The target is signal peptidase I from Victivallis.

Target sequence: MNYIYHGNSMKRVFQAGDVPELREIPFHEFQRGDIVCFRRPDGAEVIHRVYHTAPEALTTWGDNNLRPDPEPVRAEWNPRLAVGFRRGGNRYALPRGHAGMRQFRFNRLRFHLRRLCGIPFRFLARGARWWGIRQLEYETFARDRHYFYRGKPIARKRKNGPLEYRRWYYRLFFFIQEDDSVSR

Starting binder sequence: SDEEEFEDFIELLLHILRDAIKMVRKLKKKDPNDPKAKALEKFIKFLLWIFRANDNEEGIKEAEDFLQ

Co-folded model of the target and the binder:
């Protein structure tokens, strides 16, 4: 039985058109962090993360959803473990258990940070603006200035070029003035 | 990998938290009503929210202990 992924709830893991590889396992063998595919009583097929396990129920959560699923998954919903997926002829494994929870927590962080970028973030970032000016070290090599925090590369500024953060979310934690002089 | 970046990111946030707490204490020692200290406390609350969203016990404890 082929399930083809659609929708947004797990888009940090799957892309539209991905084909999850599903395996039936005993209900008690599901672990926190697993990805499970199940059929609701209304006929909808759902693929979400297992967040909590109990003897007769799984609490599930879409990695890209604000809230956990309101109804626990029951054994009669025919839950199946997603062990991997296929994309463009390639096969990819999915993590389980602890490694699955690390993936979930990273996706939750990405979800919340991107929501903040969709609002006027300047009020939340005011402390970060002051902080970034004072906490970053830098080196200038040739025509590029490189910014560091505790030795970790944070951003680069090329002369006459844009400021480029190594990760988009670093800008939420570090403000860097783009003029040619460092000021306090 | 995404998982490796996640561990690096959490490590970064813990260092940021500790450095921010240290700075707030320094600023408040000079002026208990320092507006920069107040702004930085809001930033620490933002970090706490992230640690709670990620069940990071160490970050939660350190931030909560400071914000009491």

All structures and effects described here are computed predictions, and none has been confirmed by experiment.

The first variant makes the mutation I16W in the starting design, which is the initial reference, and predicted affinity falls. Ile16, in the binder's first helix, sits among the target's Trp131, Tyr149 and Phe174 and makes a backbone hydrogen bond to Tyr149. The variant cannot be placed reliably on the target, so its contacts are unknown, but tryptophan may be too bulky for this aromatic site. The reference keeps Ile16.

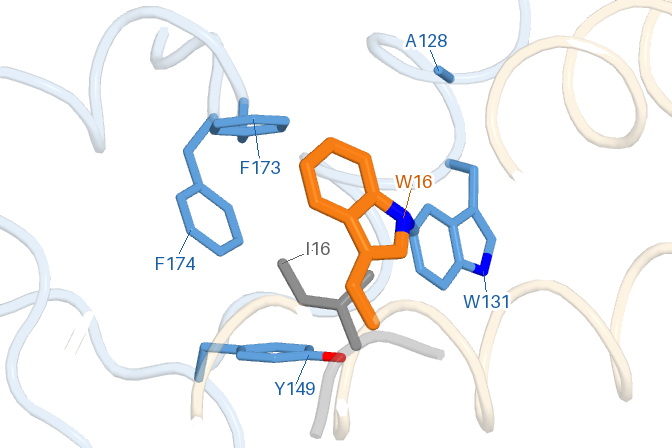
I16W is shown with the old side chain in gray, the new one in orange, and target residues Ala128, Trp131, Tyr149, Phe173 and Phe174 in blue. These views use one predicted model apiece and draw its polar contacts as dashes; the text goes by what most predictions agree on, which may be fewer bonds.

L12K is predicted to be strongly deleterious. One turn earlier in the same helix, the binder's Leu12 rests against target residues Tyr149, Lys152, Tyr170 and Phe174. Again the variant has no dependable modelled position. A likely explanation is that lysine brings a charge into a largely aromatic pocket, close to the like charge of target Lys152. Leu12 stays.

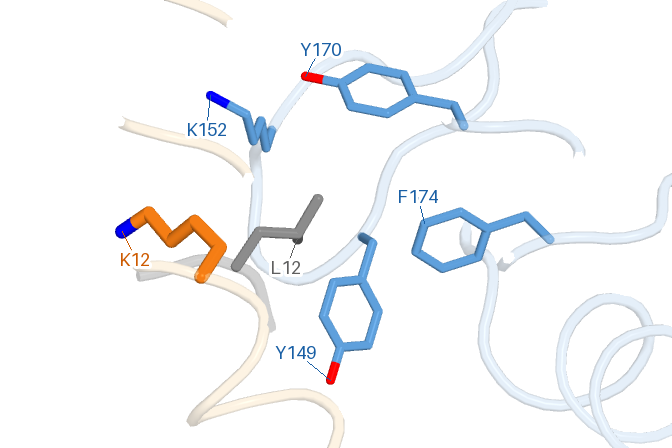
L12K is overlaid on the reference's pose, beside target Tyr149, Lys152, Tyr170 and Phe174.

The combination of E3Y, F6E and F9I is predicted to be neutral. Binder position 3 only grazes the target with either side chain. Position 6 trades nonpolar contact with target Phe106 for a salt bridge to Arg102. Ile9 keeps the contacts of Phe9 with target Leu109 and Tyr169, but meets Phe106 instead of Phe173. Gains and losses in this stretch of the first helix may cancel, and the reference is unchanged.

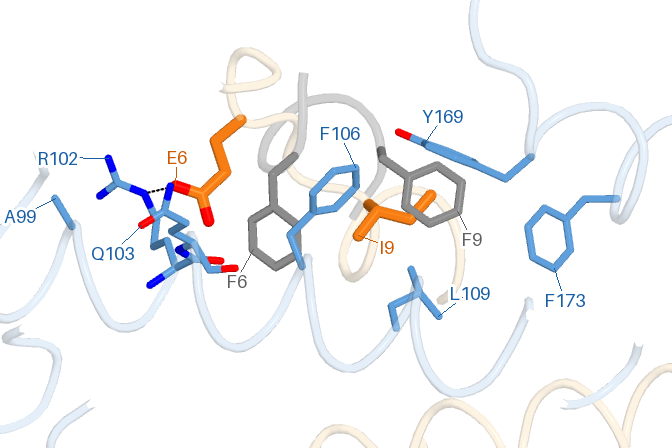
F9I and F6E are shown with target residues including Arg102, Phe106, Leu109, Tyr169 and Phe173.

With N54L, predicted affinity rises. Asn54, at the end of the binder's second helix, only skims target Arg105, Phe106 and Leu109, whereas leucine settles against Arg105 and Leu109. A nonpolar side chain probably suits this face of the target helix, where a leucine lies beside the aliphatic stem of an arginine. Elsewhere, the binder's Asp2 and Glu5 gain salt bridges to target Arg110, while Glu5 loses its bridge to Arg167. This variant becomes the reference.

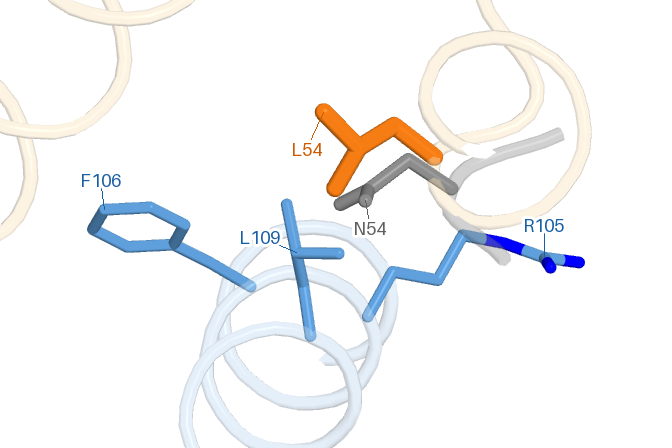
N54L is shown beside target Arg105, Phe106 and Leu109.

E3K leaves predicted binding about the same. In the reference, binder Glu3 forms a salt bridge with target Arg102; lysine finds no lasting partner, and binder Glu5 regains its bridge to target Arg167. The pairing at the start of the first helix appears to be dispensable or easily offset. The reference retains Glu3.

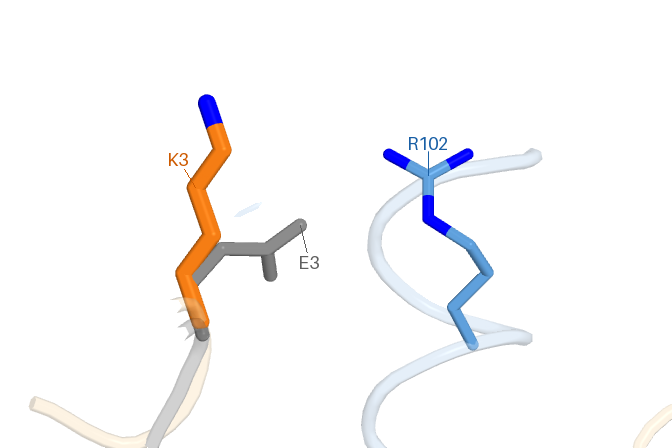
E3K is shown with target Arg102.

F46A and A53V together are computed to be favorable. In the binder's second helix, Ala46 lies against target Pro120 and Leu124, where Phe46 met Phe121. Ala53 hardly reaches target Arg105, but valine engages Arg108, Leu109 and His112. The added nonpolar surface at position 53 is a plausible source of the gain, although the variant does not separate the mutations. Both are carried forward.

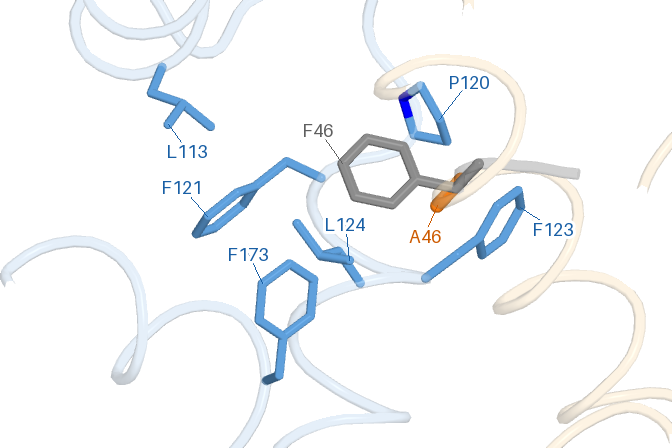
F46A is shown among target Leu113, Pro120, Phe121, Phe123, Leu124 and Phe173.

For D19G, the predicted effect is negative. Asp19, in the binder's first helix, leans on target Trp131, hydrogen-bonds to Tyr149 and forms a salt bridge with Arg150. Glycine maintains none of these, and the neighboring binder residue Ala20 also loses target Trp131. The missing polar interactions probably account for the result, perhaps together with glycine's poor helix propensity. Asp19 is kept.

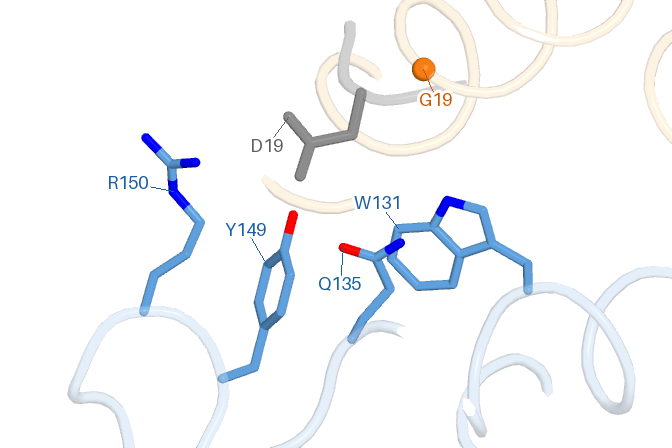
D19G is shown with target Trp131, Gln135, Tyr149 and Arg150.

Pairing F9S with A46M makes predicted binding weaker. Binder Phe9 spans target Phe106, Leu109, Tyr169 and Phe173. Serine still touches Phe106 and hydrogen-bonds to Tyr169, but gives up the rest, and binder Asp8 loses its hydrogen bonds to target Tyr169 and Tyr170. Met46 reaches target Phe121 and Phe173 in place of Pro120 and Leu124. A small polar residue in a hydrophobic site is the likelier cause, though methionine may contribute. Neither mutation is kept.

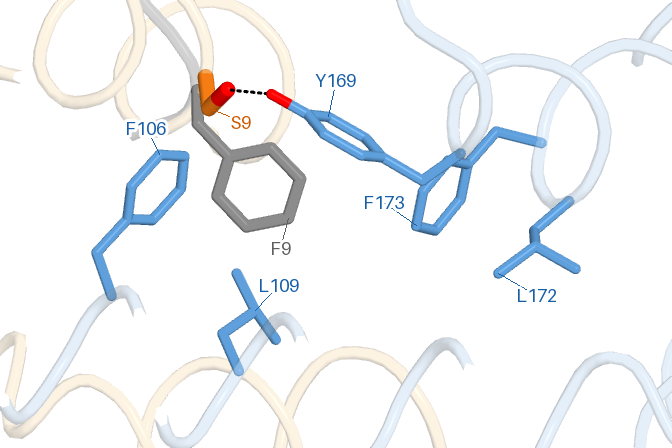
F9S is shown among target Phe106, Leu109, Tyr169, Leu172 and Phe173.

The variant carrying L13T, I16L and A46F is predicted to be beneficial. Binder Thr13 touches target Phe173, as leucine did. Leu16 retains target Tyr149, Phe173 and Phe174, gives up Trp131 and makes a backbone hydrogen bond to Tyr149. The restored Phe46 returns to target Phe121, leaving Pro120 and Leu124. Elsewhere, binder Asp8 gains contact with target Lys152 and Tyr170, and Glu11 forms a salt bridge with that lysine. The first helix may be seated better, but no single mutation can be credited. This variant is the new reference.

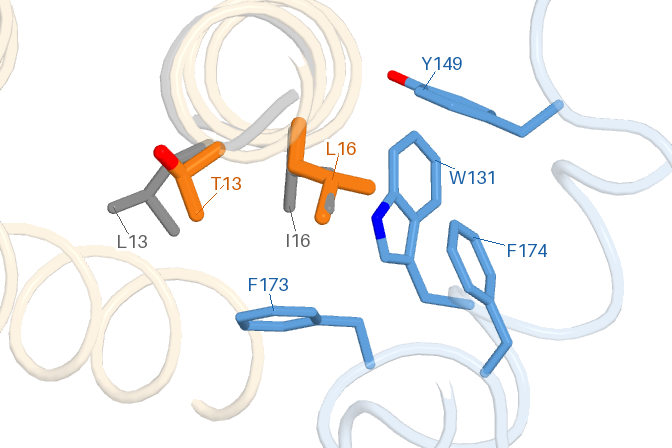
I16L and L13T are shown beside target Trp131, Tyr149, Phe173 and Phe174.

F43L with D55A is computed to be unfavorable. In the binder's second helix, Leu43 keeps target Ala128 and Trp131 but falls short of Phe173, which the phenylalanine ring reaches. In the loop after that helix, Ala55 loses the salt bridge that aspartate makes with target Arg105, along with most of the contact. Either loss could explain the result, and the reference stands.

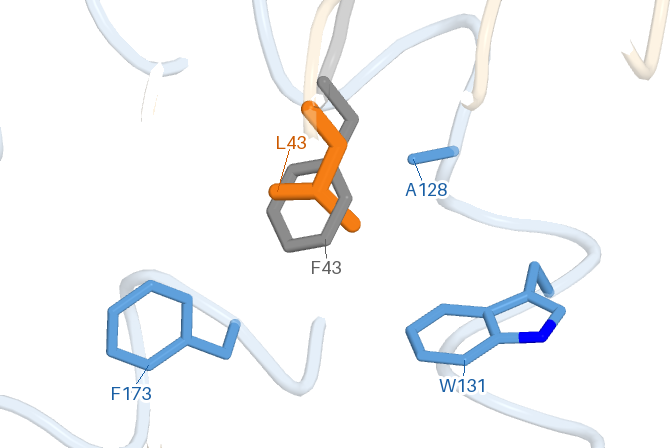
F43L is shown with target Ala128, Trp131 and Phe173.

When A39L and I50Y are combined, predicted affinity falls sharply. Binder position 39 touches target Gly127 both before and after. Further along the second helix, Ile50 contacts target Leu109 and Phe173, while tyrosine exchanges Phe173 for Leu113. A large ring with a hydroxyl may fit this nonpolar patch poorly, or leucine may crowd the target backbone at Gly127, but the modest contact changes do not explain the size of the effect. Both mutations are dropped.

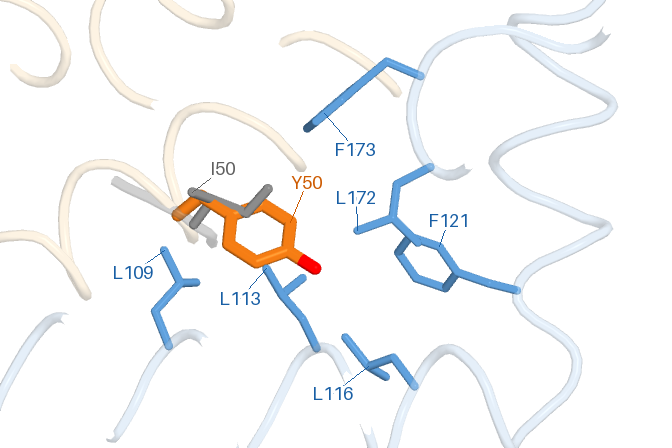
I50Y is shown among target Leu109, Leu113, Leu116, Phe121, Leu172 and Phe173.

E4D and L54E together have a negative predicted effect. Binder position 4 stays at the fringe of target Arg167 with either acid. Leu54 covers target Arg105, Phe106 and Leu109, whereas glutamate retains only Leu109 and forms no salt bridge with the arginine. The binder's adjacent Val53 and Asp55 also lose packing against target Arg108 and Arg105, respectively. Read alongside N54L, this suggests that position 54 favors a hydrophobic residue despite the nearby positive charge. The reference is unchanged.

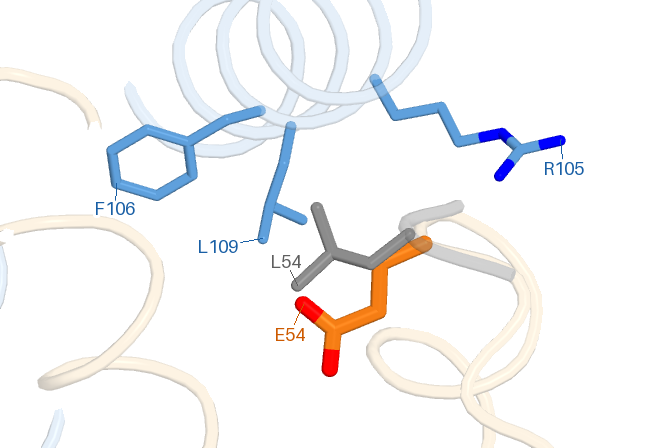
L54E is shown beside target Arg105, Phe106 and Leu109.

With L12G, predicted binding is much weaker. In the current reference, binder Leu12 nestles among target Tyr149, Tyr169, Tyr170, Phe173 and Phe174, and glycine leaves only a glancing contact with Tyr149. Removing the side chain probably empties the pocket and may loosen the helix. Together with L12K, this points to a need for nonpolar bulk here, and Leu12 remains.

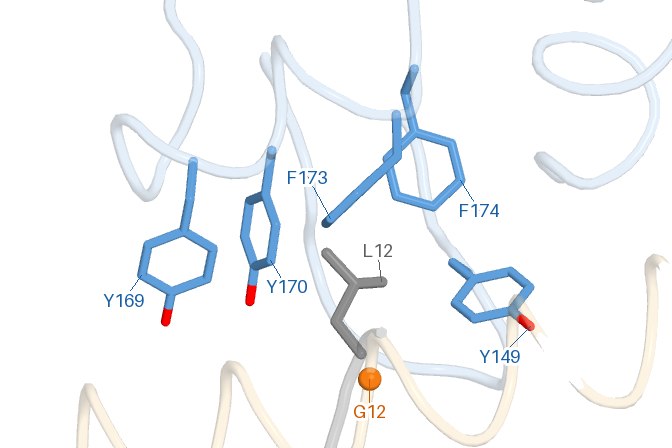
L12G is shown among target Tyr149, Tyr169, Tyr170, Phe173 and Phe174.

H15P combined with W49H is predicted to be deleterious. Binder Pro15 preserves the histidine's contact and backbone hydrogen bond with target Tyr149, but loses Arg150. On the binder's second helix, Trp49 lies against target Leu109 and His112, while the smaller histidine has no consistent contact. Proline may also distort the first helix, so either mutation could be responsible. Neither is carried forward.

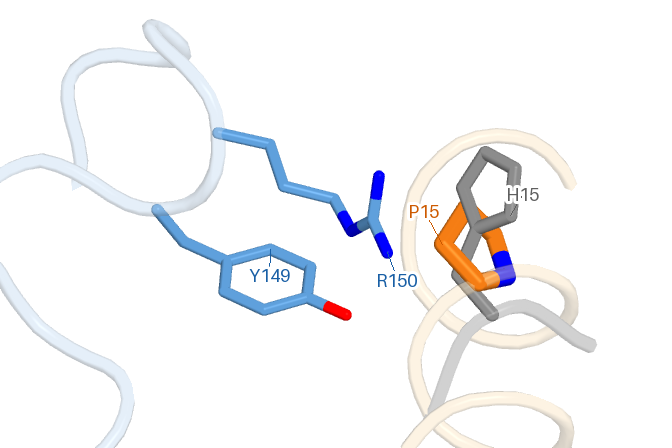
H15P is shown with target Tyr149 and Arg150.

For K36R, W49F and V53A together, predicted affinity falls. Binder Arg36 rests on target Trp130 as lysine did. Phe49 fails to hold the tryptophan's contacts with target Leu109 and His112, and Ala53 only brushes Arg105 and Leu109, where valine engaged Arg108 and Leu109. The smaller side chains probably leave this target helix less well covered, though their shares cannot be separated. The reference stays as it is.

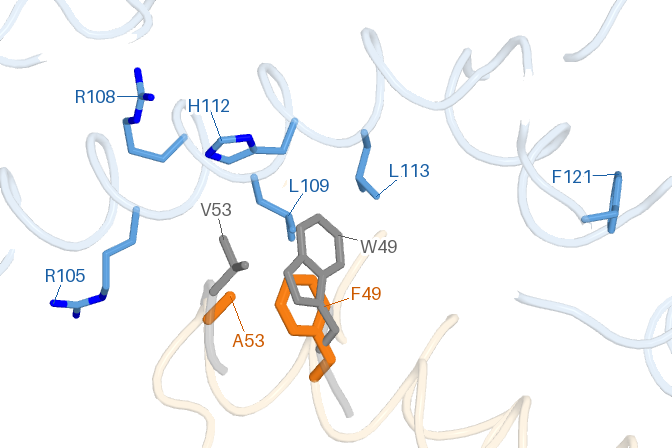
V53A and W49F are shown with target residues including Arg105, Arg108, Leu109 and His112.

The best design overall is the reference established by L13T, I16L and A46F. It differs from the start by L13T, I16L, A53V and N54L, with position 46 back at phenylalanine. Its predicted binding is much stronger than that of the starting design, and its interface is modelled with confidence.

Final binder sequence: SDEEEFEDFIELTLHLLRDAIKMVRKLKKKDPNDPKAKALEKFIKFLLWIFRVLDNEEGIKEAEDFLQ

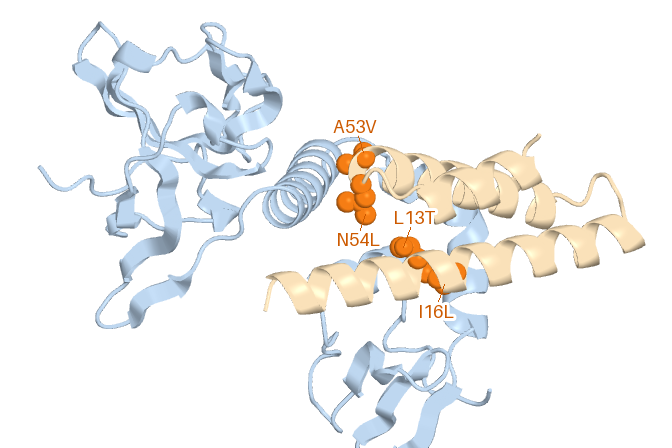
The final complex is shown with the target in pale blue, the binder in pale orange, and the side chains that differ from the start as orange spheres.

The predictions favor a binder that covers both the target's aromatic cluster, around Tyr149, Phe173 and Phe174, and its helical face around Leu109. On the binder's first helix, Leu12 is the clearest anchor, supported by a medium aliphatic residue at position 16 and by Asp19, which pairs with target Tyr149 and Arg150. Variants with several mutations also suggest keeping a sizeable hydrophobic residue at binder position 9 and histidine at 15.

On the binder's second helix, leucine at 54 has the most direct support. Phe43, Trp49, Ile50, Val53 and the loop residue Asp55 also appear favored, though each is changed only alongside other positions, and no clear preference emerges at 46. Acidic residues early in the first helix complement target Arg102, Arg110, Lys152 and Arg167, but binder position 3 tolerates a charge reversal.

The predictions argue against lysine or glycine at binder position 12, tryptophan at 16 and glycine at 19. Less directly, they disfavor serine at 9, proline at 15, smaller side chains at 43, 49 and 53, added bulk at 39 and 50 together, and an acid at 54.